The binder covers a face of β-strands on a mannose-6-phosphate isomerase-like protein of the cupin superfamily. This surface mixes hydrophobic side chains with charged ones and exposes the backbone of one strand.

Target sequence: MGERFQVKRIQVKPRAKLSVQLHRHRAEHWVVVQGVAEVLNGDKTMTLLENESTYIPIGAKHALSNPSDTELLEIIEVQTGSYLGEDDIVRFEDDYGRV

Starting nanobody: QVQLVESGGGPVEAGGSLRLSCAASGRTSSTIIMAWFRQAPGKEREFLSVLVLGVTPISIADSVKGRFTMSRDPAKITVYLQMNGLKPEDTAVYYCAALQLGNEEETEQTLKFDDWGQGTQVTVSS

The predicted pose of the binder on its target:
């Protein structure tokens, strides 16, 4: 039985992208602490600036990319849910790169 | 390396409100993350809310969404948990926790809250 929360720091280099994914048992809270994020959250796409955040519900497709040519993107991700194992991930190979 | 002191707990009747505070002191980095947790007897510690200092938006757990609100004192490293509409199931020890971001360059890094307060008891009578 694991904890019901986990915090990660995620750094995304200029022009880099993380894969489109979803999680079956956890939600995520993303807070931008440096740079600019382009975010897919379910059916919505949005741009998050420093000090902005978004909530990603359980089961929602999401993706994170750094549109800057020069600046690092850094976010804090708080995971909450009944199961936080690293194997709780469904990755999608389209749009934001291959896993 | 951050000392945390919670206050504001105590007995309260169902439907009532309490405001907890957590004051941080000691050595801090440029970025600090503070969070509220609670632990009811015989249960696992439950995440309630998190705030990154310098950022207004706050994440809050679904179980208390709409009733609990986290905020900060803009002049100090002090965070608050405003608890409204309290229920007997909210009875627990409430903890403040903190972690500080380092300068590590990693694509993805799991962080742990290393600094915890002693906790403040909230007891909700029916």
């Amino acid at each position: 039985m694991g904890e019901r929360f986990q915090v990660k720091r995620i750094q995304v280099k200029p022009r880099a992208k993380l894969s489109v994914q979803l999680h079956r048992h956890r939600a995520e809270h993303w807070v931008v602490v440096q740079g600019v994020a382009e975010v897919l959250n379910g059916d919505k796409t949005m741009t998050l600036l420093e000090n902005e955040s978004t909530y990603i519900p359980i089961g929602a497709k999401h993706a994170l990319s750094n549109p800057s040519d020069t600046e690092l993107l850094e976010i804090i991700e708080v995971q909450t849910g009944s199961y936080l194992g690293e194997d709780d991930i469904v990755r999608f190979e389209d749009d934001y790169g291959r896993v | 390396q951050v000392q945390l002191v919670e206050s504001g707990g105590g007995p309260v009747e169902a439907g009532g409100s309490l405001r907890l505070s957590c004051a941080a002191s000691g050595r801090t980095s440029s970025t600090i993350i503070m969070a509220w947790f609670r632990q009811a007897p015989g249960k696992e510690r439950e995440f309630l809310s998190v705030l990154v200092l310098g950022v207004t938006p706050i994440s809050i757990a679904d179980s208390v969404k709409g009733r609990f609100t986290m905020s900060r004192d803009p002049a100090k490293i002090t965070v608050y948990l405003q608890m409204n509409g309290l229920k007997p199931e909210d009875t627990a020890v409430y903890y403040c926790a903190a972690l500080q971001l380092g300068n590590e360059e990693e694509t993805e890094q799991t962080l742990k809250f290393d600094d915890w307060g002693q906790g403040t008891q909230v007891t909700v009578s029916s």

Residues are numbered sequentially along each chain, without an antibody numbering scheme. All structures and binding outcomes here are computed predictions, not measurements.

At the start, the nanobody's CDR3 loop pairs with the target strand running from Val7 to Gln11, while CDR1, CDR2 and the framework cover neighboring residues. Each trial mutates the baseline, meaning the best design so far.

## Trial 1: Gln109

In CDR3, Gln109 forms a backbone-to-backbone hydrogen bond with target Arg9. What happens with tyrosine in place of Gln109?

Prediction: The variant scores below the baseline. It cannot be placed reliably on the target, so there are no contacts to explain the loss.

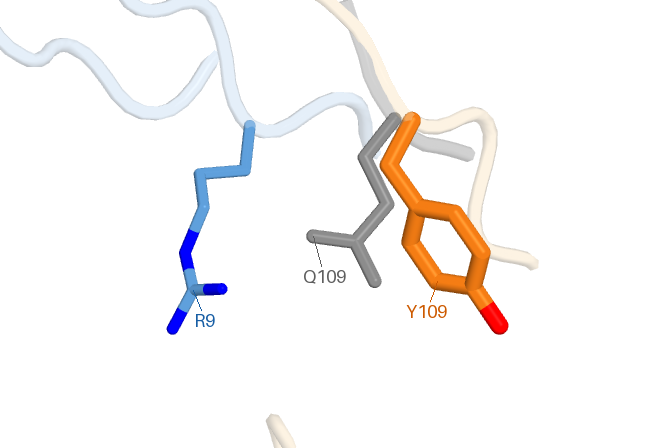
Tyrosine in place of Gln109 near target Arg9, with the old side chain gray, the new one orange and target residues blue. Dashes in these pictures mark polar contacts in a single prediction; the text counts only contacts that most of the models share.

## Trial 2: Gly54

Gly54 in CDR2 only grazes target Asn51. How does asparagine in place of Gly54 fare?

Prediction: The calculation favors it, and it joins the baseline. Asn54 makes no lasting contact, but binder Val52 and Leu53 now reach target Val31 and Val33, while two framework contacts disappear. Replacing a flexible glycine may settle the loop against this hydrophobic patch.

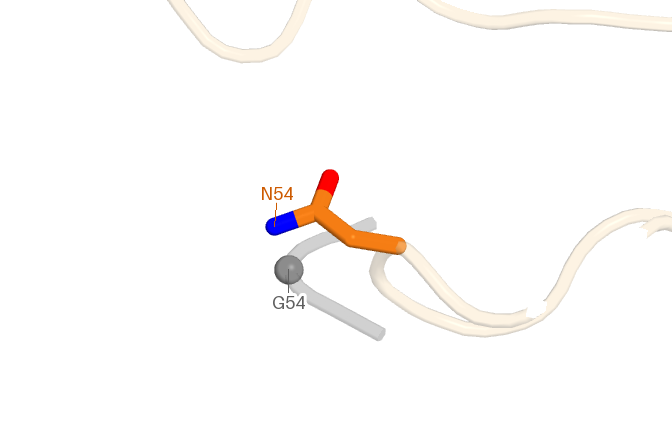
Asparagine in place of Gly54, with no target residue near enough to draw.

## Trial 3: Thr107 and Phe113

In CDR3, Thr107 pairs its backbone with target Gln11, and Phe113 rests on target Phe5. What about tryptophan in place of Thr107 together with aspartate in place of Phe113?

Prediction: A far weaker binder is expected, and no dependable pose emerges. A charge probably suits Phe5 poorly, though either mutation could be responsible.

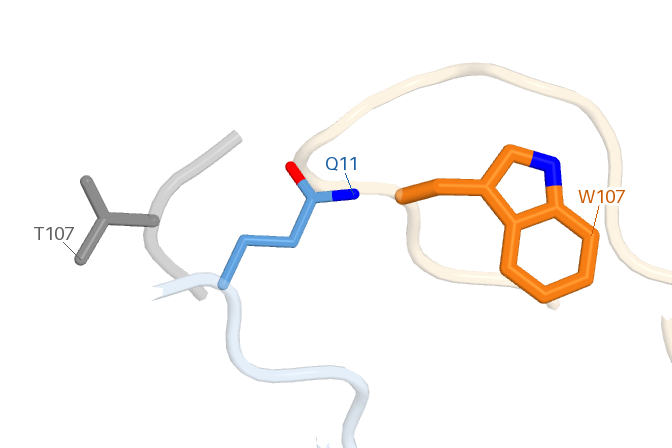
Tryptophan in place of Thr107 near target Gln11, with the variant laid onto the baseline's pose.

## Trial 4: Leu111

Leu111 in CDR3 hydrogen-bonds to the backbone of target Val7 and lies against Val7, Lys8 and Arg9. What does phenylalanine in place of Leu111 do?

Prediction: It scores far below the baseline, with no reliable pose. The rigid ring may fit badly in a space that suits leucine.

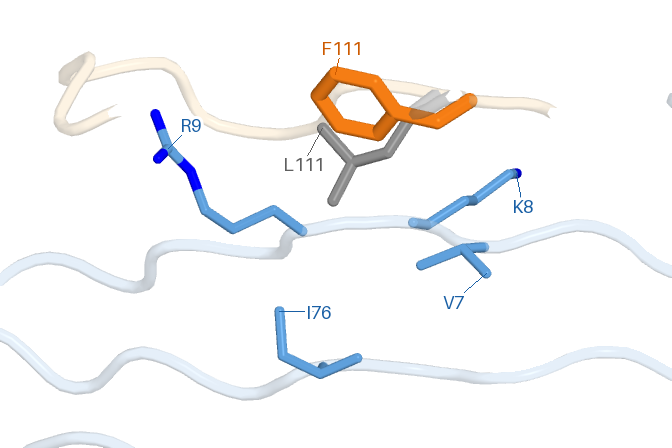
Phenylalanine in place of Leu111, with target Val7, Lys8, Arg9 and Ile76.

## Trial 5: Gln109

Gln109 still pairs with the backbone of target Arg9. How does the design respond to glutamate in place of Gln109?

Prediction: The calculation disfavors it. Glu109 keeps the backbone bond and adds a salt bridge to Arg9, so the contacts do not explain the decline.

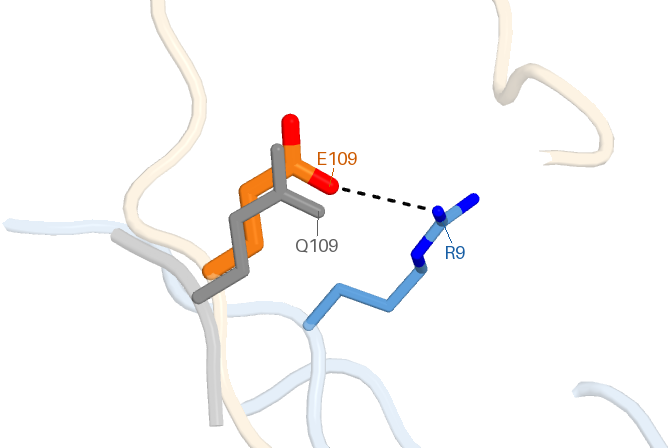
Glutamate in place of Gln109, beside target Arg9.

## Trial 6: Phe113

Phe113 sits against target Phe5. What follows from alanine in place of Phe113?

Prediction: This is expected to be a weaker binder. Ala113 loses steady contact with the target. Binder Leu99 picks up target Val7, but Glu104 and Glu106 lose hydrogen bonds to target Gln11, and Leu53 leaves target Val33. The ring probably helps anchor CDR3.

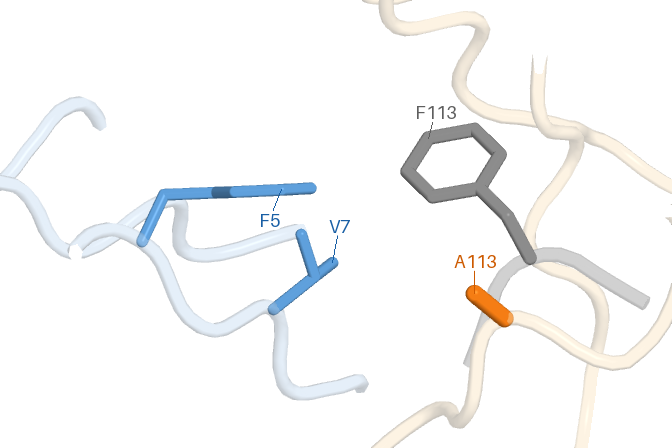
Alanine in place of Phe113, with target Phe5 and Val7.

## Trial 7: Gln109

Gln109 meets target Arg9 through its backbone. How does isoleucine in place of Gln109 compare?

Prediction: It scores below the baseline. Ile109 keeps the backbone bond and leans on Arg9, and some packing appears elsewhere, but binder Glu106 loses its hydrogen bond to target Gln11. A polar side chain may suit this charged neighborhood better.

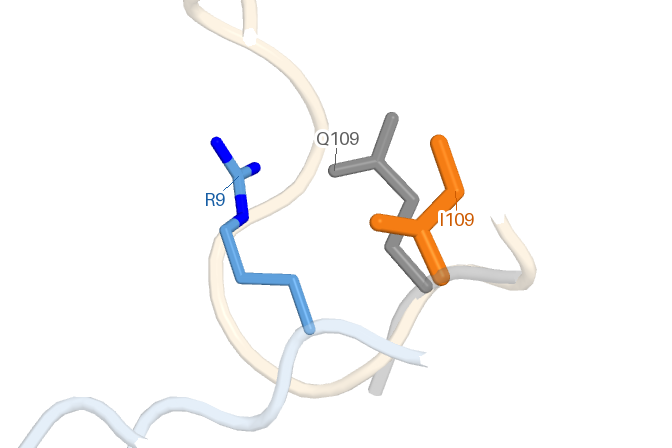
Isoleucine in place of Gln109, beside target Arg9.

## Trial 8: Val55 and Ile58

In CDR2, Val55 touches target Val31 and Asn51. Ile58 has a backbone hydrogen bond with target His29 and packs against His29, Val31 and Val78. What happens with phenylalanine in place of Val55 and tyrosine in place of Ile58?

Prediction: The pair is disfavored. Phe55 adds target Val33 to its contacts, but Tyr58 only brushes His29, and binder Val52 and Leu53 lose target Val31 and Val33. Together, the rings may crowd the loop out of position.

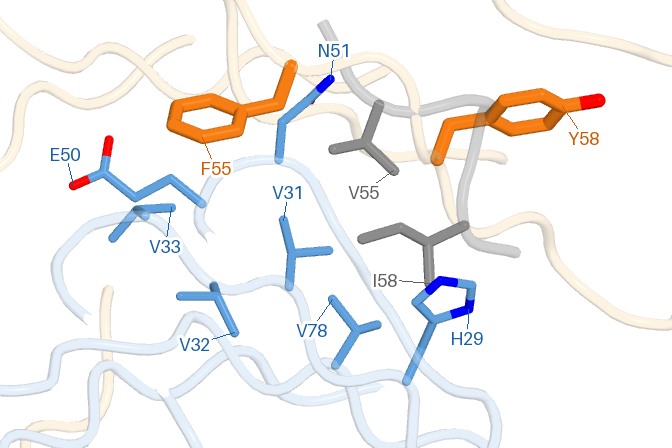
Phenylalanine in place of Val55 and tyrosine in place of Ile58, with target residues including His29, Val31, Val33, Asn51 and Val78.

## Trial 9: Val55 and Thr107

Val55 contacts target Val31 and Asn51, while Thr107 pairs with target Gln11. What about alanine in place of Val55 and valine in place of Thr107?

Prediction: The variant scores far below the baseline. Ala55 touches only Asn51, and Val107 keeps its backbone bond. Binder Val52 loses target Ile76, and Leu53 loses target Val33. Thinner packing or the missing threonine hydroxyl could matter, but this trial cannot separate them.

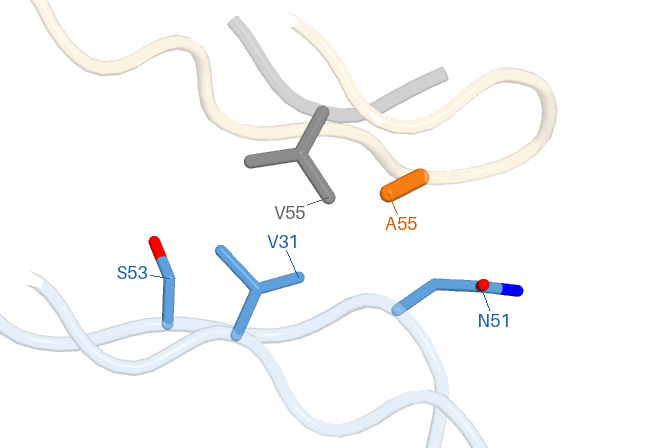
Alanine in place of Val55, with target Val31, Asn51 and Ser53.

## Trial 10: Thr31

Binder Thr31, in CDR1, has no consistent contact with the target. What does arginine in place of Thr31 do?

Prediction: A stronger binder is expected, and the mutation is carried forward. Arg31 forms a salt bridge with target Glu74, and binder Ile60 now touches target Thr80. Reaching that acid apparently outweighs approaching the positive charge of target Arg9.

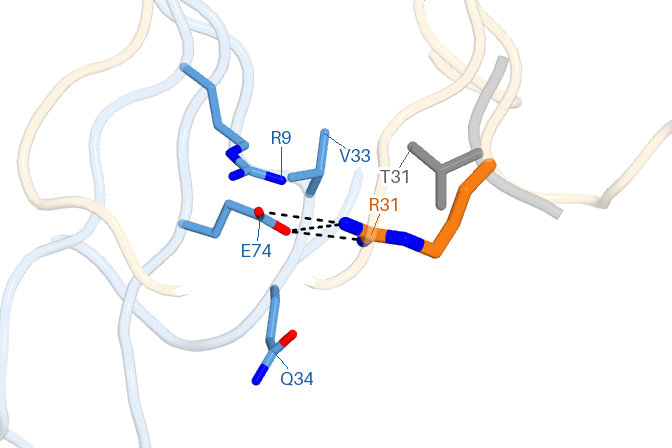
Arginine in place of Thr31, with target Arg9, Val33, Gln34 and Glu74.

## Trial 11: Leu101

Leu101 in CDR3 lies on target Ile76. How does methionine in place of Leu101 fare?

Prediction: It scores about level with the baseline and is not kept. Met101 touches both Ile76 and Arg9, while binder Leu111 loses target Lys8. Either hydrophobic side chain seems able to cover Ile76.

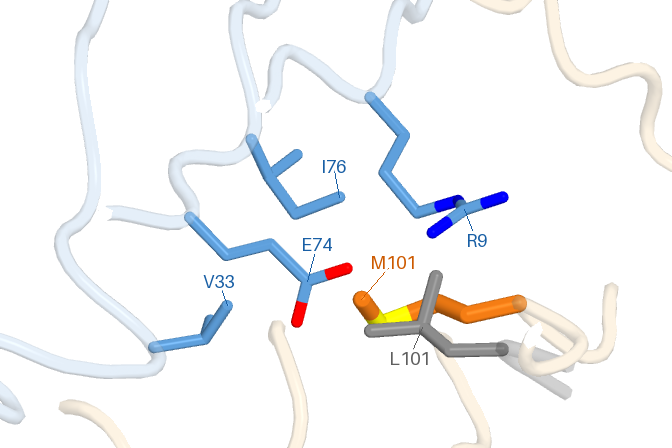
Methionine in place of Leu101, with target Arg9, Val33, Glu74 and Ile76.

## Trial 12: Val55 and Gly102

Val55 meets target Val31 and Asn51, and the backbone of Gly102 in CDR3 hydrogen-bonds to target Arg9. What follows from asparagine in place of Val55 and aspartate in place of Gly102?

Prediction: The calculation has no clear preference, so the baseline stands. Asn55 hydrogen-bonds to target Ser53 and the Asn51 backbone. Asp102 gains a salt bridge to Arg9 while binder Glu104 loses its own, so one acid may simply replace another.

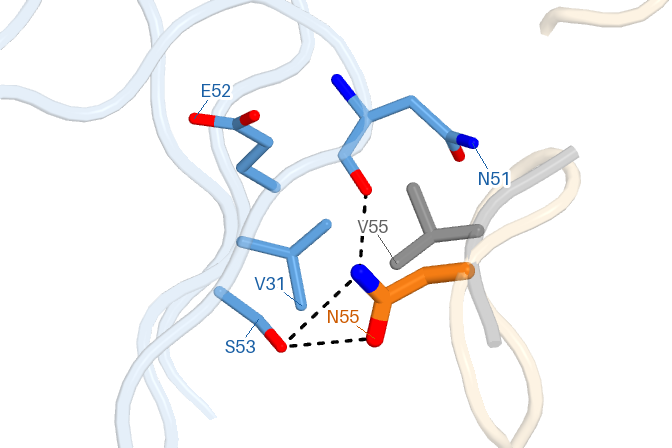
Asparagine in place of Val55, with target Val31, Asn51, Glu52 and Ser53.

## Trial 13: Leu111

Leu111 pairs with the backbone of target Val7 and fits against Val7, Lys8 and Arg9. What happens with glutamine in place of Leu111?

Prediction: The calculation strongly disfavors it. Gln111 keeps those contacts, though binder Ile60 leaves target Thr80. Sheltering a polar amide here is probably costly. Taken with the phenylalanine result, this suggests that both shape and hydrophobicity matter.

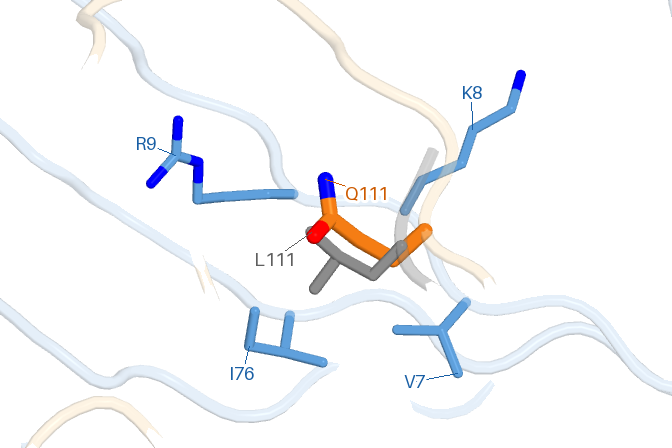
Glutamine in place of Leu111, with target Val7, Lys8, Arg9 and Ile76.

## Trial 14: Thr110 and Phe113

In CDR3, Thr110 touches target Gln6, and Phe113 touches target Phe5. What about valine in place of Thr110 with tyrosine in place of Phe113?

Prediction: This is expected to be a much weaker binder. Val110 contacts Gln6 and Lys8, Tyr113 stays on Phe5, and binder Ile60 loses target Thr80. These small shifts explain little, and neither mutation can be singled out.

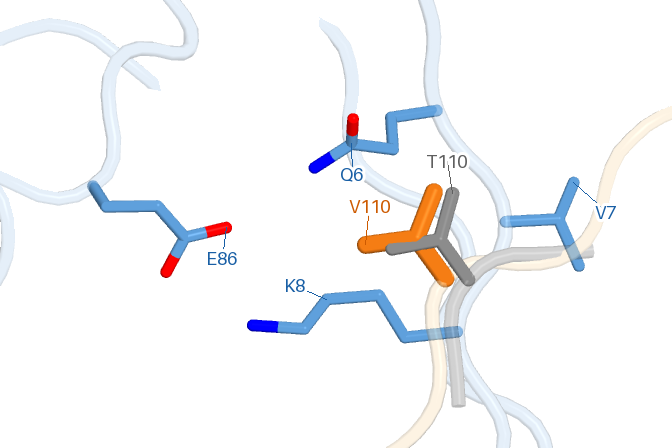
Valine in place of Thr110, with target Gln6, Val7, Lys8 and Glu86.

## Trial 15: Val55 and Gln109

Val55 packs against target Val31 and Asn51. Gln109 now has a further hydrogen bond to target Arg9 besides its backbone pairing. How do alanine in place of Val55 and glutamate in place of Gln109 fare together?

Prediction: The pair scores above the baseline, and both are kept. Ala55 touches only Asn51, while Glu109 keeps the backbone bond, packs against Arg9 and forms a salt bridge with it.

Both mutations appeared in disfavored variants before binder Arg31 was present. Its positive charge near Arg9 might make another acid more useful, but neither mutation is tested alone on this baseline.

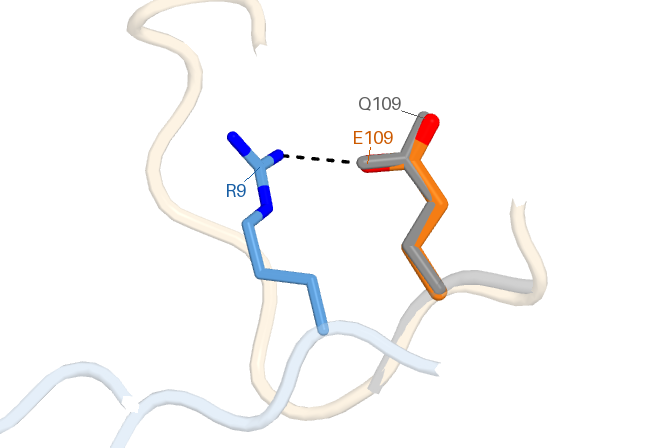
Glutamate in place of Gln109, next to target Arg9.

## Trial 16: Leu99

Leu99 in CDR3 makes no stable target contact. What does valine in place of Leu99 do?

Prediction: The variant scores about the same and is set aside. Binder Phe113 gains target Val7, but Val99 also stays clear of the target, which probably explains the indifference.

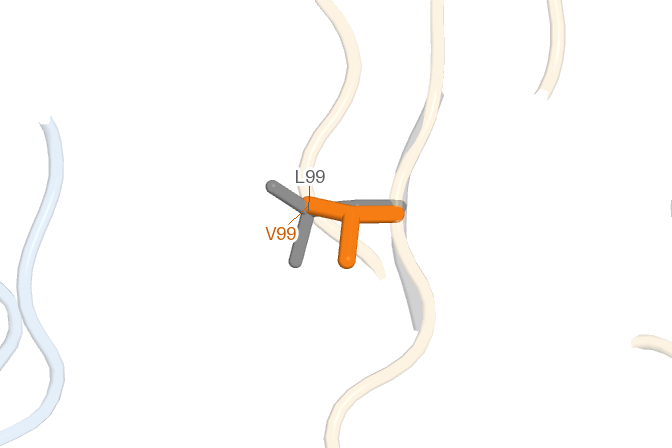
Valine in place of Leu99, with no target residue close enough to show.

## Trial 17: Leu53

Leu53 in CDR2 rests on target Val33. How does isoleucine in place of Leu53 compare?

Prediction: Expected binding is essentially unchanged, and leucine stays. Ile53 touches the same valine, suggesting that either branching pattern fits.

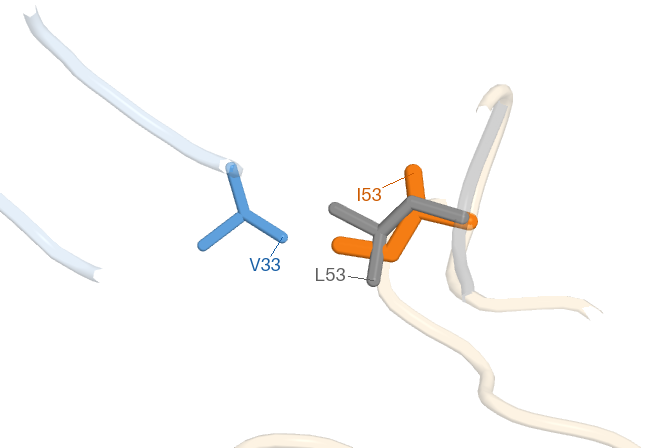
Isoleucine in place of Leu53, beside target Val33.

## What the target wants

The best design comes from trial 15 and carries Arg31, Asn54, Ala55 and Glu109. It scores far above the start, with a confidently predicted interface.

Final nanobody: QVQLVESGGGPVEAGGSLRLSCAASGRTSSRIIMAWFRQAPGKEREFLSVLVLNATPISIADSVKGRFTMSRDPAKITVYLQMNGLKPEDTAVYYCAALQLGNEEETEETLKFDDWGQGTQVTVSS

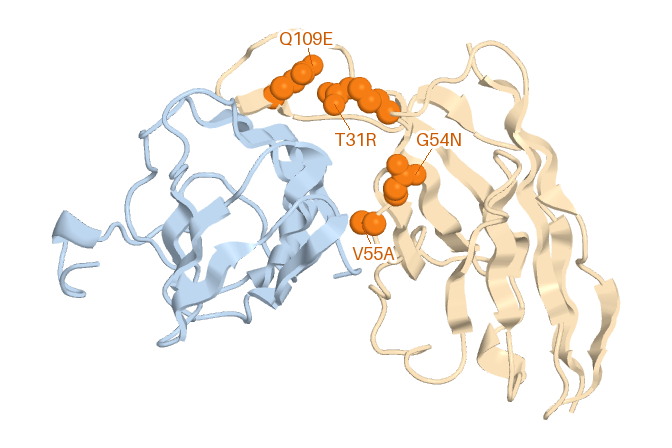
The whole final complex, with the target pale blue, the binder pale orange and side chains that differ from the start as orange spheres.

The predictions favor a CDR3 whose backbone at positions 107, 109 and 111 pairs with target Gln11, Arg9 and Val7. They prefer leucine at 111 and phenylalanine at 113, where the ring joins framework Phe37 and Phe47 around target Phe5. Aliphatic side chains at binder positions 33, 52, 53 and 101 cover target Val31, Val33 and Ile76, with conservative swaps tolerated at 53 and 101. Asparagine beats glycine at 54, apparently by positioning its neighbors.

Among charges, the predictions favor binder Arg31 facing target Glu74. Glutamate at 109, facing target Arg9, is favored only in the design that also has Arg31 and Ala55, so an added salt bridge is no guarantee.

The calculations argue against phenylalanine or glutamine at 111, alanine at 113, tyrosine or isoleucine at 109, and paired aromatic rings at 55 and 58. Mutating Thr107 or Thr110 also looks risky, although those changes appear only alongside other mutations.